Student: The target is ferrous iron transport protein A from Bacillota, or possibly one domain of it, and the binder is a nanobody.

Target sequence: MTKLSNLKPGQSGIIKNINLDGSARRRIMQLGITEGESIRVEKYAPLGDPLEISIRGYNLCFRKSEAEKIILV

Starting nanobody: EVQLVESGGGLVQAGGSLRLSCAASGFTVSLYIMYWYRQAPGKQRVVVASILDEGDTKYSNSVKGRFTISRDNAKNTVYLQMNSLKPEDTAVYYCARSSFRDPTDFDHWGQGTQVTVSS

Predicted complex (target, then binder):
Amino acid sequence: MTKLSNLKPGQSGIIKNINLDGSARRRIMQLGITEGESIRVEKYAPLGDPLEISIRGYNLCFRKSEAEKIILV
Amino acid sequence: EVQLVESGGGLVQAGGSLRLSCAASGFTVSLYIMYWYRQAPGKQRVVVASILDEGDTKYSNSVKGRFTISRDNAKNTVYLQMNSLKPEDTAVYYCARSSFRDPTDFDHWGQGTQVTVSS
Repeated sequence: MTKLSNLKPGQSGIIKNINLDGSARRRIMQLGITEGESIRVEKYAPLGDPLEISIRGYNLCFRKSEAEKIILV
Repeated sequence: EVQLVESGGGLVQAGGSLRLSCAASGFTVSLYIMYWYRQAPGKQRVVVASILDEGDTKYSNSVKGRFTISRDNAKNTVYLQMNSLKPEDTAVYYCARSSFRDPTDFDHWGQGTQVTVSS
């Protein structure tokens, strides 16, 4: 099972599950991060947290703990 | 004006300890990602440790288990406790900040503090 946090810079995947709940899940989905969408890791901060991702051409910054909860196909 | 001032460096024998301080002004350290970097003679600056806004810490493999980054929000100061020092730790140590908006954007650096570890 591949998590978003397992991708290296330049790699992409299709979101299968978002295992966040409550307000965190709502915020992520309101940013357009939904199941079935393609998401790409752009870069990691030094030492690996946080990371920048792109979806639909938008760049967003995620904590590694959030990326660990996003499961890819 | 944003300033970062490192202190606490010096000469220490191998196996010894030092505590570095990074006094920050012009911003609140807990709102940023704070880093320690080091630069050995003739080498590029490399990351040593980071502390994120929620207080979680990260370390390079070369210092894991020996160095501890921490902060005192009341003093607006970041620390690097360095234990079990080795000659390979000899470097100028720099404090730096970065933002969550662009996690590779380091917009401010300190002047550095020299650490020399003798055998």

Where is the site?

Tutor: It covers a target loop containing A45, P46, L47, D49 and P50, the strand residues K43, Y44, L51, E52 and C61, and R63 in another loop. Numbering is sequential along each chain, with no antibody scheme. Every structure and binding effect here is computed, so however plausible, none is a measurement.

Student: Taking the starting nanobody as the baseline, what does P to E at position 103 do?

Tutor: Predicted binding is far weaker. P103, in CDR3, rests against the target's A45, P50 and C61. The variant cannot be placed reliably, so its contacts are unknown, but a flexible, charged side chain probably suits that largely nonpolar patch poorly.

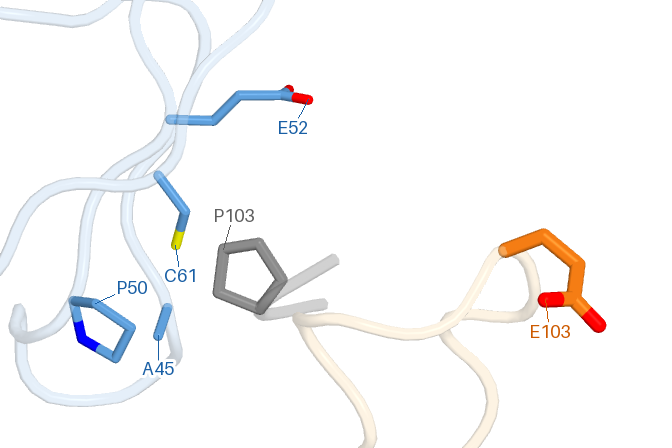
P to E at position 103, overlaid on the baseline pose, with the old side chain gray, the new one orange and target residues A45, P50, E52 and C61 blue. Only one of the repeated predictions is pictured each time, with dashes for its possible hydrogen bonds; some don't hold up in repeat predictions, and the text doesn't count them.

Student: What about F to Y at position 100?

Tutor: It ranks about the same, so F100 stays. Neither ring at this CDR3 position keeps a steady hold on the target. Some charge contacts shift elsewhere, including loss of the salt bridge from binder D53 to target R63, with no clear net effect.

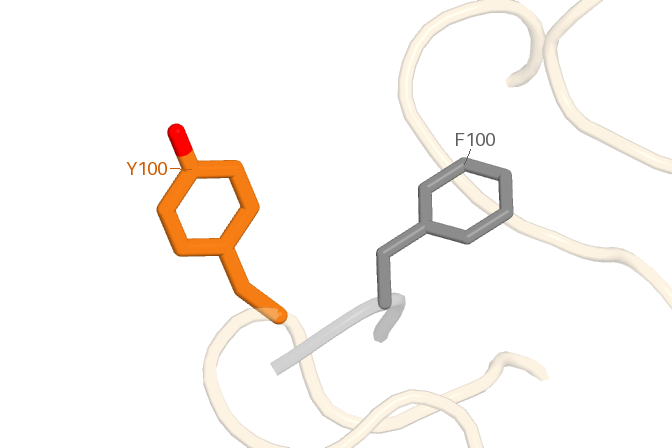
F to Y at position 100, with the old binder overlaid on the new pose and no target residue near enough to draw.

Student: And D to R at position 102?

Tutor: This variant ranks better and becomes the baseline. In CDR3, D102 forms a salt bridge with the target's K43, whereas R102 forms one with the target's E52. The surface offers a partner for either charge, and the longer arginine may reach its partner more comfortably. Several CDR2 contacts also shift, so the new bridge may not be the whole explanation.

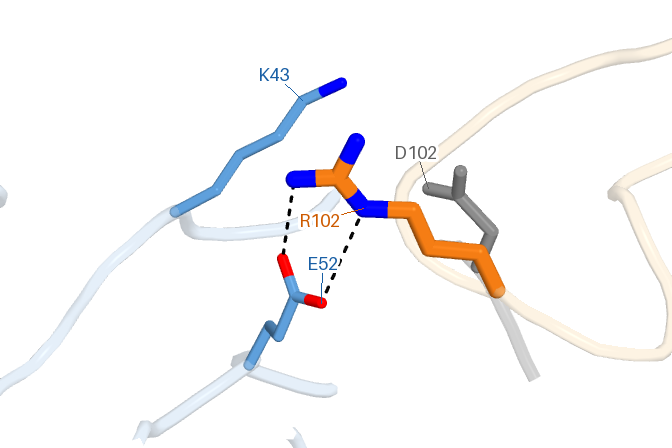
D to R at position 102, with target residues K43 and E52.

Student: How does D to Q at position 105 fare?

Tutor: Predicted binding is essentially unchanged, and D105 stays. In the baseline, this CDR3 aspartate pairs with the target's K43, which neutral glutamine only grazes. A new hydrogen bond from binder T104 to target E52 may help offset the lost salt bridge.

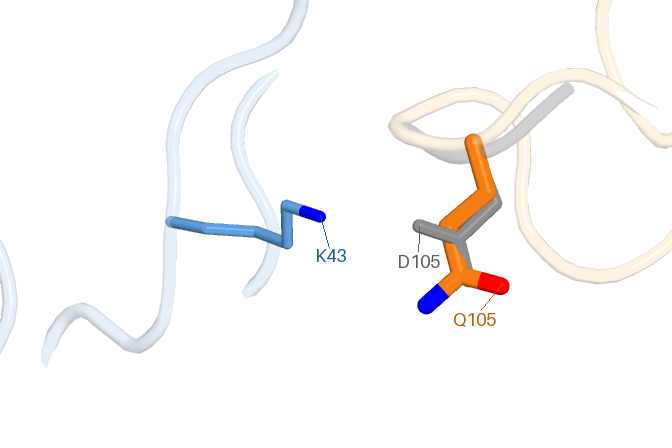
D to Q at position 105, with target residue K43.

Student: What happens with K to F at position 58?

Tutor: It ranks level with the baseline and is not kept. K58, in CDR2, lies against the target's L47 and D49 and forms a salt bridge with D49, but it also sits near the target's positive R63. Phenylalanine keeps the packing while giving up both an attraction and a repulsion, which may roughly cancel.

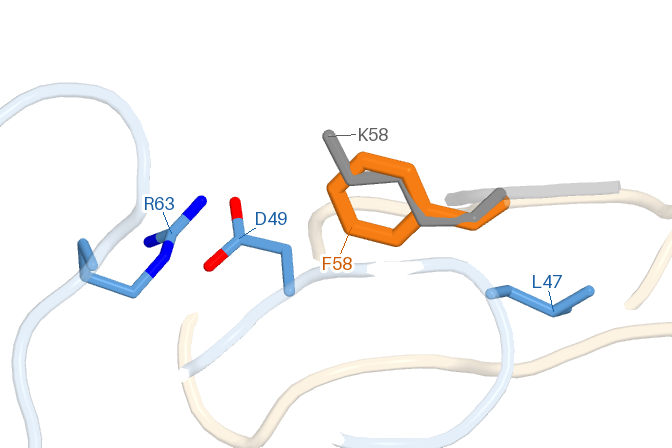
K to F at position 58, with target residues L47, D49 and R63.

Student: And Y to F at position 59?

Tutor: The ranking hardly moves, so Y59 remains. Either ring at this CDR2 position just brushes the target's L47, suggesting that the hydroxyl contributes little to the interface.

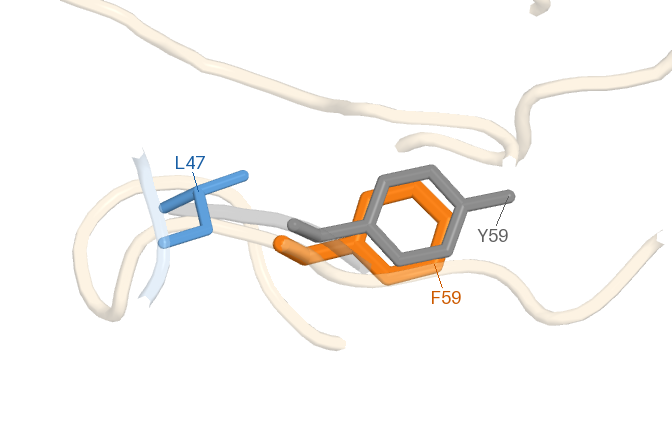
Y to F at position 59, with target residue L47.

Student: What does P to W at position 103 do?

Tutor: It underperforms in silico. In this baseline P103 sits against the target's C61, while tryptophan leans on the target's P50 instead. Since both a charged and a bulky aromatic replacement lose ground, proline's compact shape or its restraint on the CDR3 backbone probably matters.

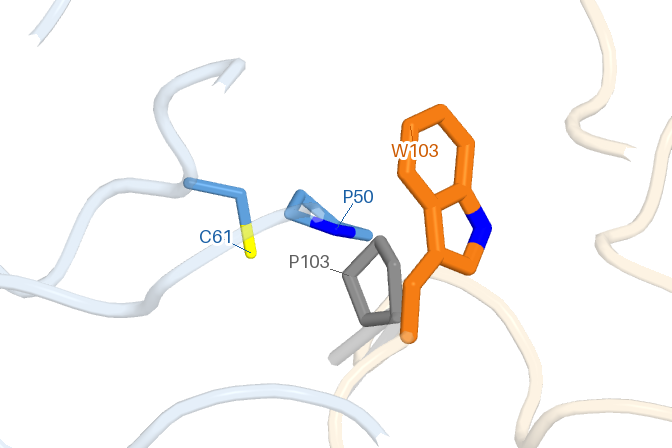
P to W at position 103, with target residues P50 and C61.

Student: How about L to D at position 31?

Tutor: There is no appreciable change in predicted binding, and L31 stays. Neither residue at this CDR1 position makes a lasting target contact, which is presumably why such different chemistry is tolerated.

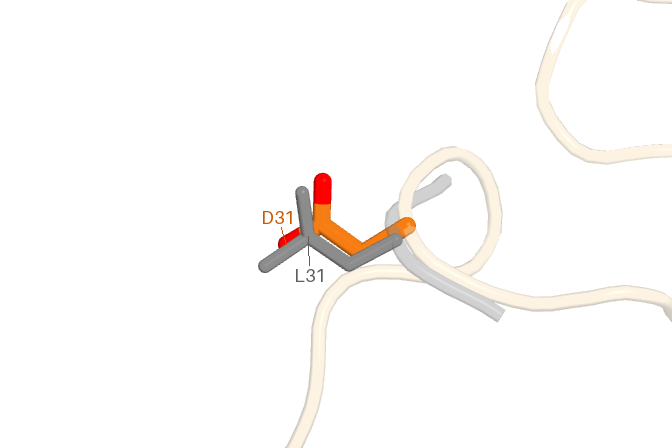
L to D at position 31, with no target residue near enough to draw.

Student: And E to D at position 54?

Tutor: Predicted binding is stronger, so D54 joins R102 in the baseline. Both acids form a salt bridge from CDR2 to the target's R63. Nearby, binder L52 regains contact with the target's D49, though binder D56 also comes close to that like charge. Aspartate is one carbon shorter and may seat the loop more snugly, but the contacts do not settle the cause.

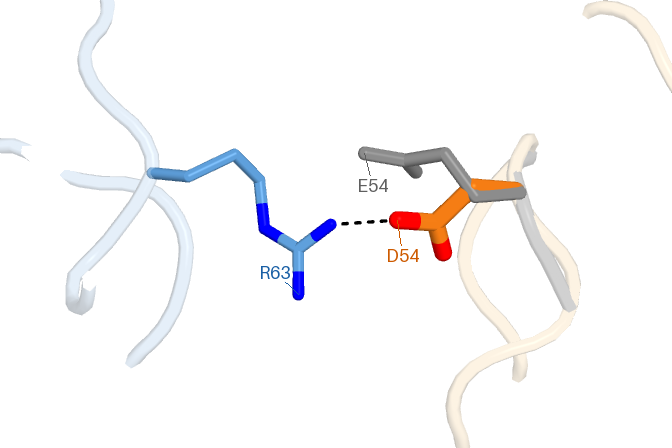
E to D at position 54, with target residue R63.

Student: What comes of K to L at position 58?

Tutor: It performs much like the baseline in silico, so K58 stays. Leucine still touches the target's L47 but loses lysine's packing and salt bridge with D49. It also removes the positive charge near the target's R63, and binder D56 is no longer close to D49, so losses and relief may balance.

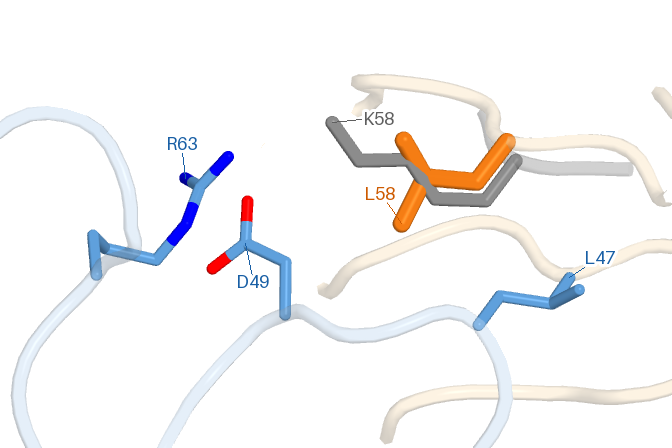
K to L at position 58, with target residues L47, D49 and R63.

Student: What about F to I at position 106?

Tutor: This variant outperforms the baseline in silico, and I106 is carried forward. F106, in CDR3, presses against the target's P46, which the smaller isoleucine scarcely reaches. Binder R102 also ends up near the target's positive K43. Neither change looks favorable, so the contacts do not explain the gain.

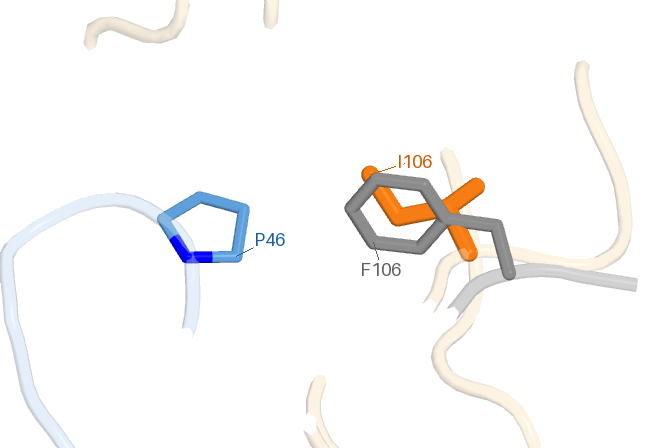
F to I at position 106, with target residue P46.

Student: And L to T at position 52?

Tutor: It ranks far worse. L52, in CDR2, fits against the target's D49 and R63, while threonine makes only glancing contact with R63. Charged side chains have carbon stems that a leucine can cover, and the shorter, more polar threonine probably cannot fill that space.

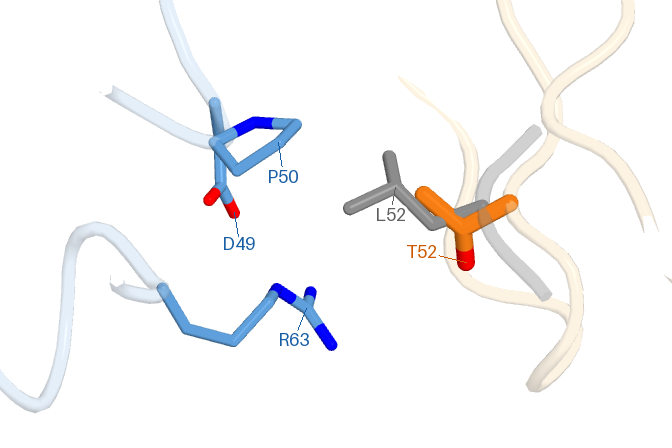
L to T at position 52, with target residues D49, P50 and R63.

Student: What does Y to F at position 59 do on the present baseline?

Tutor: Predicted binding again holds steady, and Y59 is retained. Both rings remain at the fringe of the target's L47, so the intervening replacements seem to give this position no larger role.

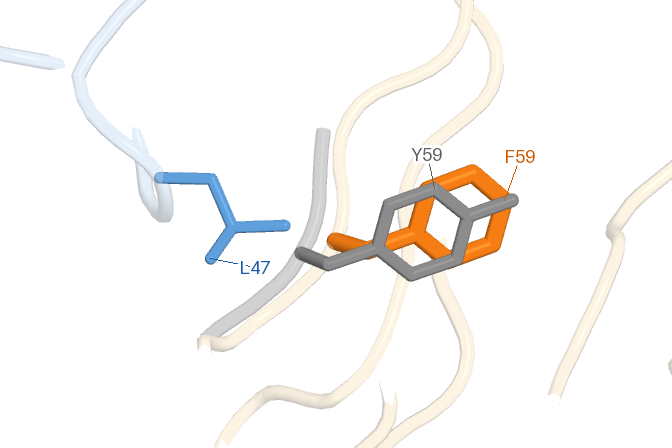
Y to F at position 59, beside target residue L47.

Student: How does Y to L at position 35 fare?

Tutor: Predicted binding is weaker. Both side chains at this CDR1 position contact the target's P46, so contact alone does not account for it. Aromatic rings often stack well against proline, and leucine may be a poor substitute for that flat face.

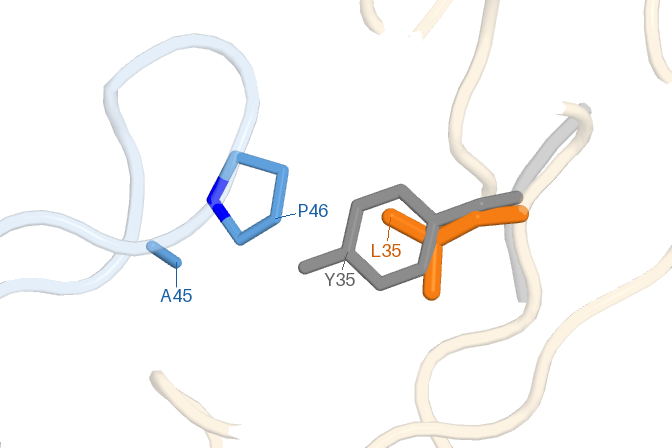
Y to L at position 35, with target residues A45 and P46.

Student: What about T to A at position 104?

Tutor: It ranks about even, leaving T104 in place. This CDR3 threonine touches the target's K43, Y44, A45, L51 and E52, while alanine reaches only K43 and A45. The extra contacts apparently add little, although binder R102 is also no longer near K43, which could compensate.

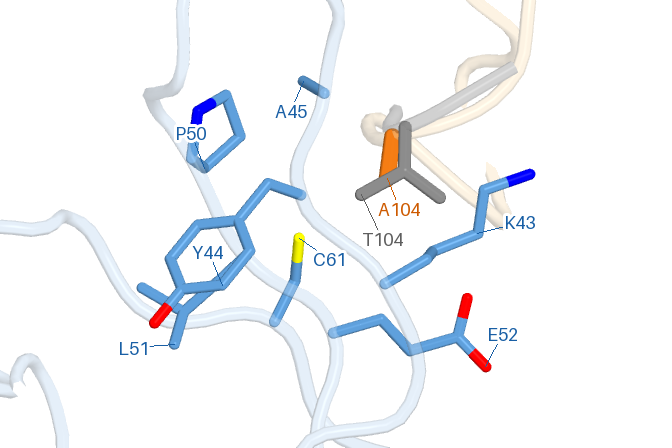
T to A at position 104, with target residues K43, Y44, A45, P50, L51, E52 and C61.

Student: And T to W at position 104?

Tutor: That variant underperforms by a wide margin in silico. Of threonine's target partners, tryptophan keeps only K43 and E52. Binder P103 gains contact with the target's P50, but the salt bridges from binder R102 to E52 and binder D105 to K43 disappear. With alanine tolerated, the likely problem is bulk pushing neighboring CDR3 residues out of position.

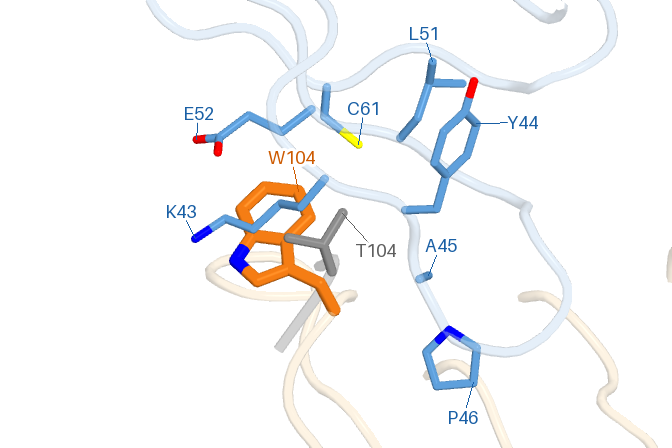
T to W at position 104, with target residues K43, Y44, A45, P46, L51, E52 and C61.

Student: What happens with L to E at position 52?

Tutor: Predicted binding is much weaker. Leucine's packing against the target's D49 and R63 gives way to a negative charge beside D49, and binder D56 loses its salt bridge to R63. Neutral threonine also fares badly here, so lost packing is the likely shared cause, with repulsion a possible added cost.

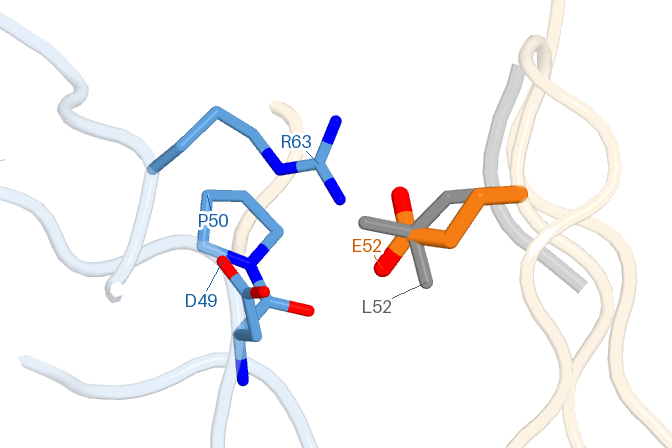
L to E at position 52, with target residues D49, P50 and R63.

Student: And K to I at position 58?

Tutor: The ranking is much the same, and K58 stays. Isoleucine keeps contact with the target's L47 and D49 without lysine's charge interactions. Phenylalanine and leucine also preserve the L47 contact, so the salt bridge appears dispensable when a nonpolar side chain takes over.

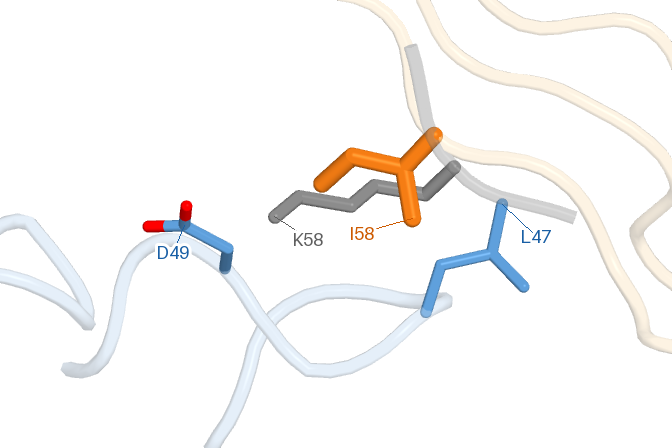
K to I at position 58, with target residues L47 and D49.

Student: Which design ranks best overall?

Tutor: The one combining D to R at position 102, E to D at position 54 and F to I at position 106. It ranks far better than the start, and its interface is predicted with confidence.

Its sequence: EVQLVESGGGLVQAGGSLRLSCAASGFTVSLYIMYWYRQAPGKQRVVVASILDDGDTKYSNSVKGRFTISRDNAKNTVYLQMNSLKPEDTAVYYCARSSFRRPTDIDHWGQGTQVTVSS

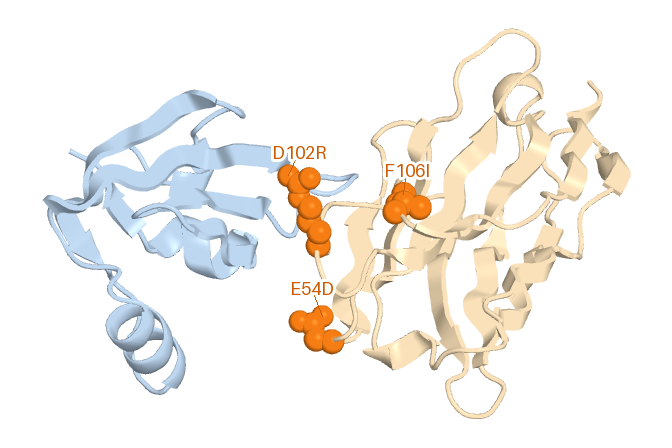
The whole final complex, with the target pale blue, the binder pale orange and side chains that differ from the start as orange spheres.

Student: So what does this target want from a binder?

Tutor: The predictions favor nonpolar packing on the target's loop, flanked by matched charges. Binder I33 meets the target's P50, while binder Y35, Y37 and V47 gather around its P46. Of these, only position 35 is varied, and tyrosine beats leucine. Nearby at 106, isoleucine is preferred to phenylalanine for unclear reasons.

In CDR2, they favor leucine at 52 against the target's D49 and R63, with acids at 54 and 56 pairing with R63, and aspartate over glutamate at 54. In CDR3, they favor arginine at 102 facing the target's E52, proline at 103 against its C61, and a small residue at 104. Binder positions 31, 58, 59, 100 and 105 tolerate the replacements tried.

The changes to avoid, by these predictions, are a short polar or acidic residue at 52, loss of the ring at 35, an acid or a large aromatic at 103, and bulk at 104.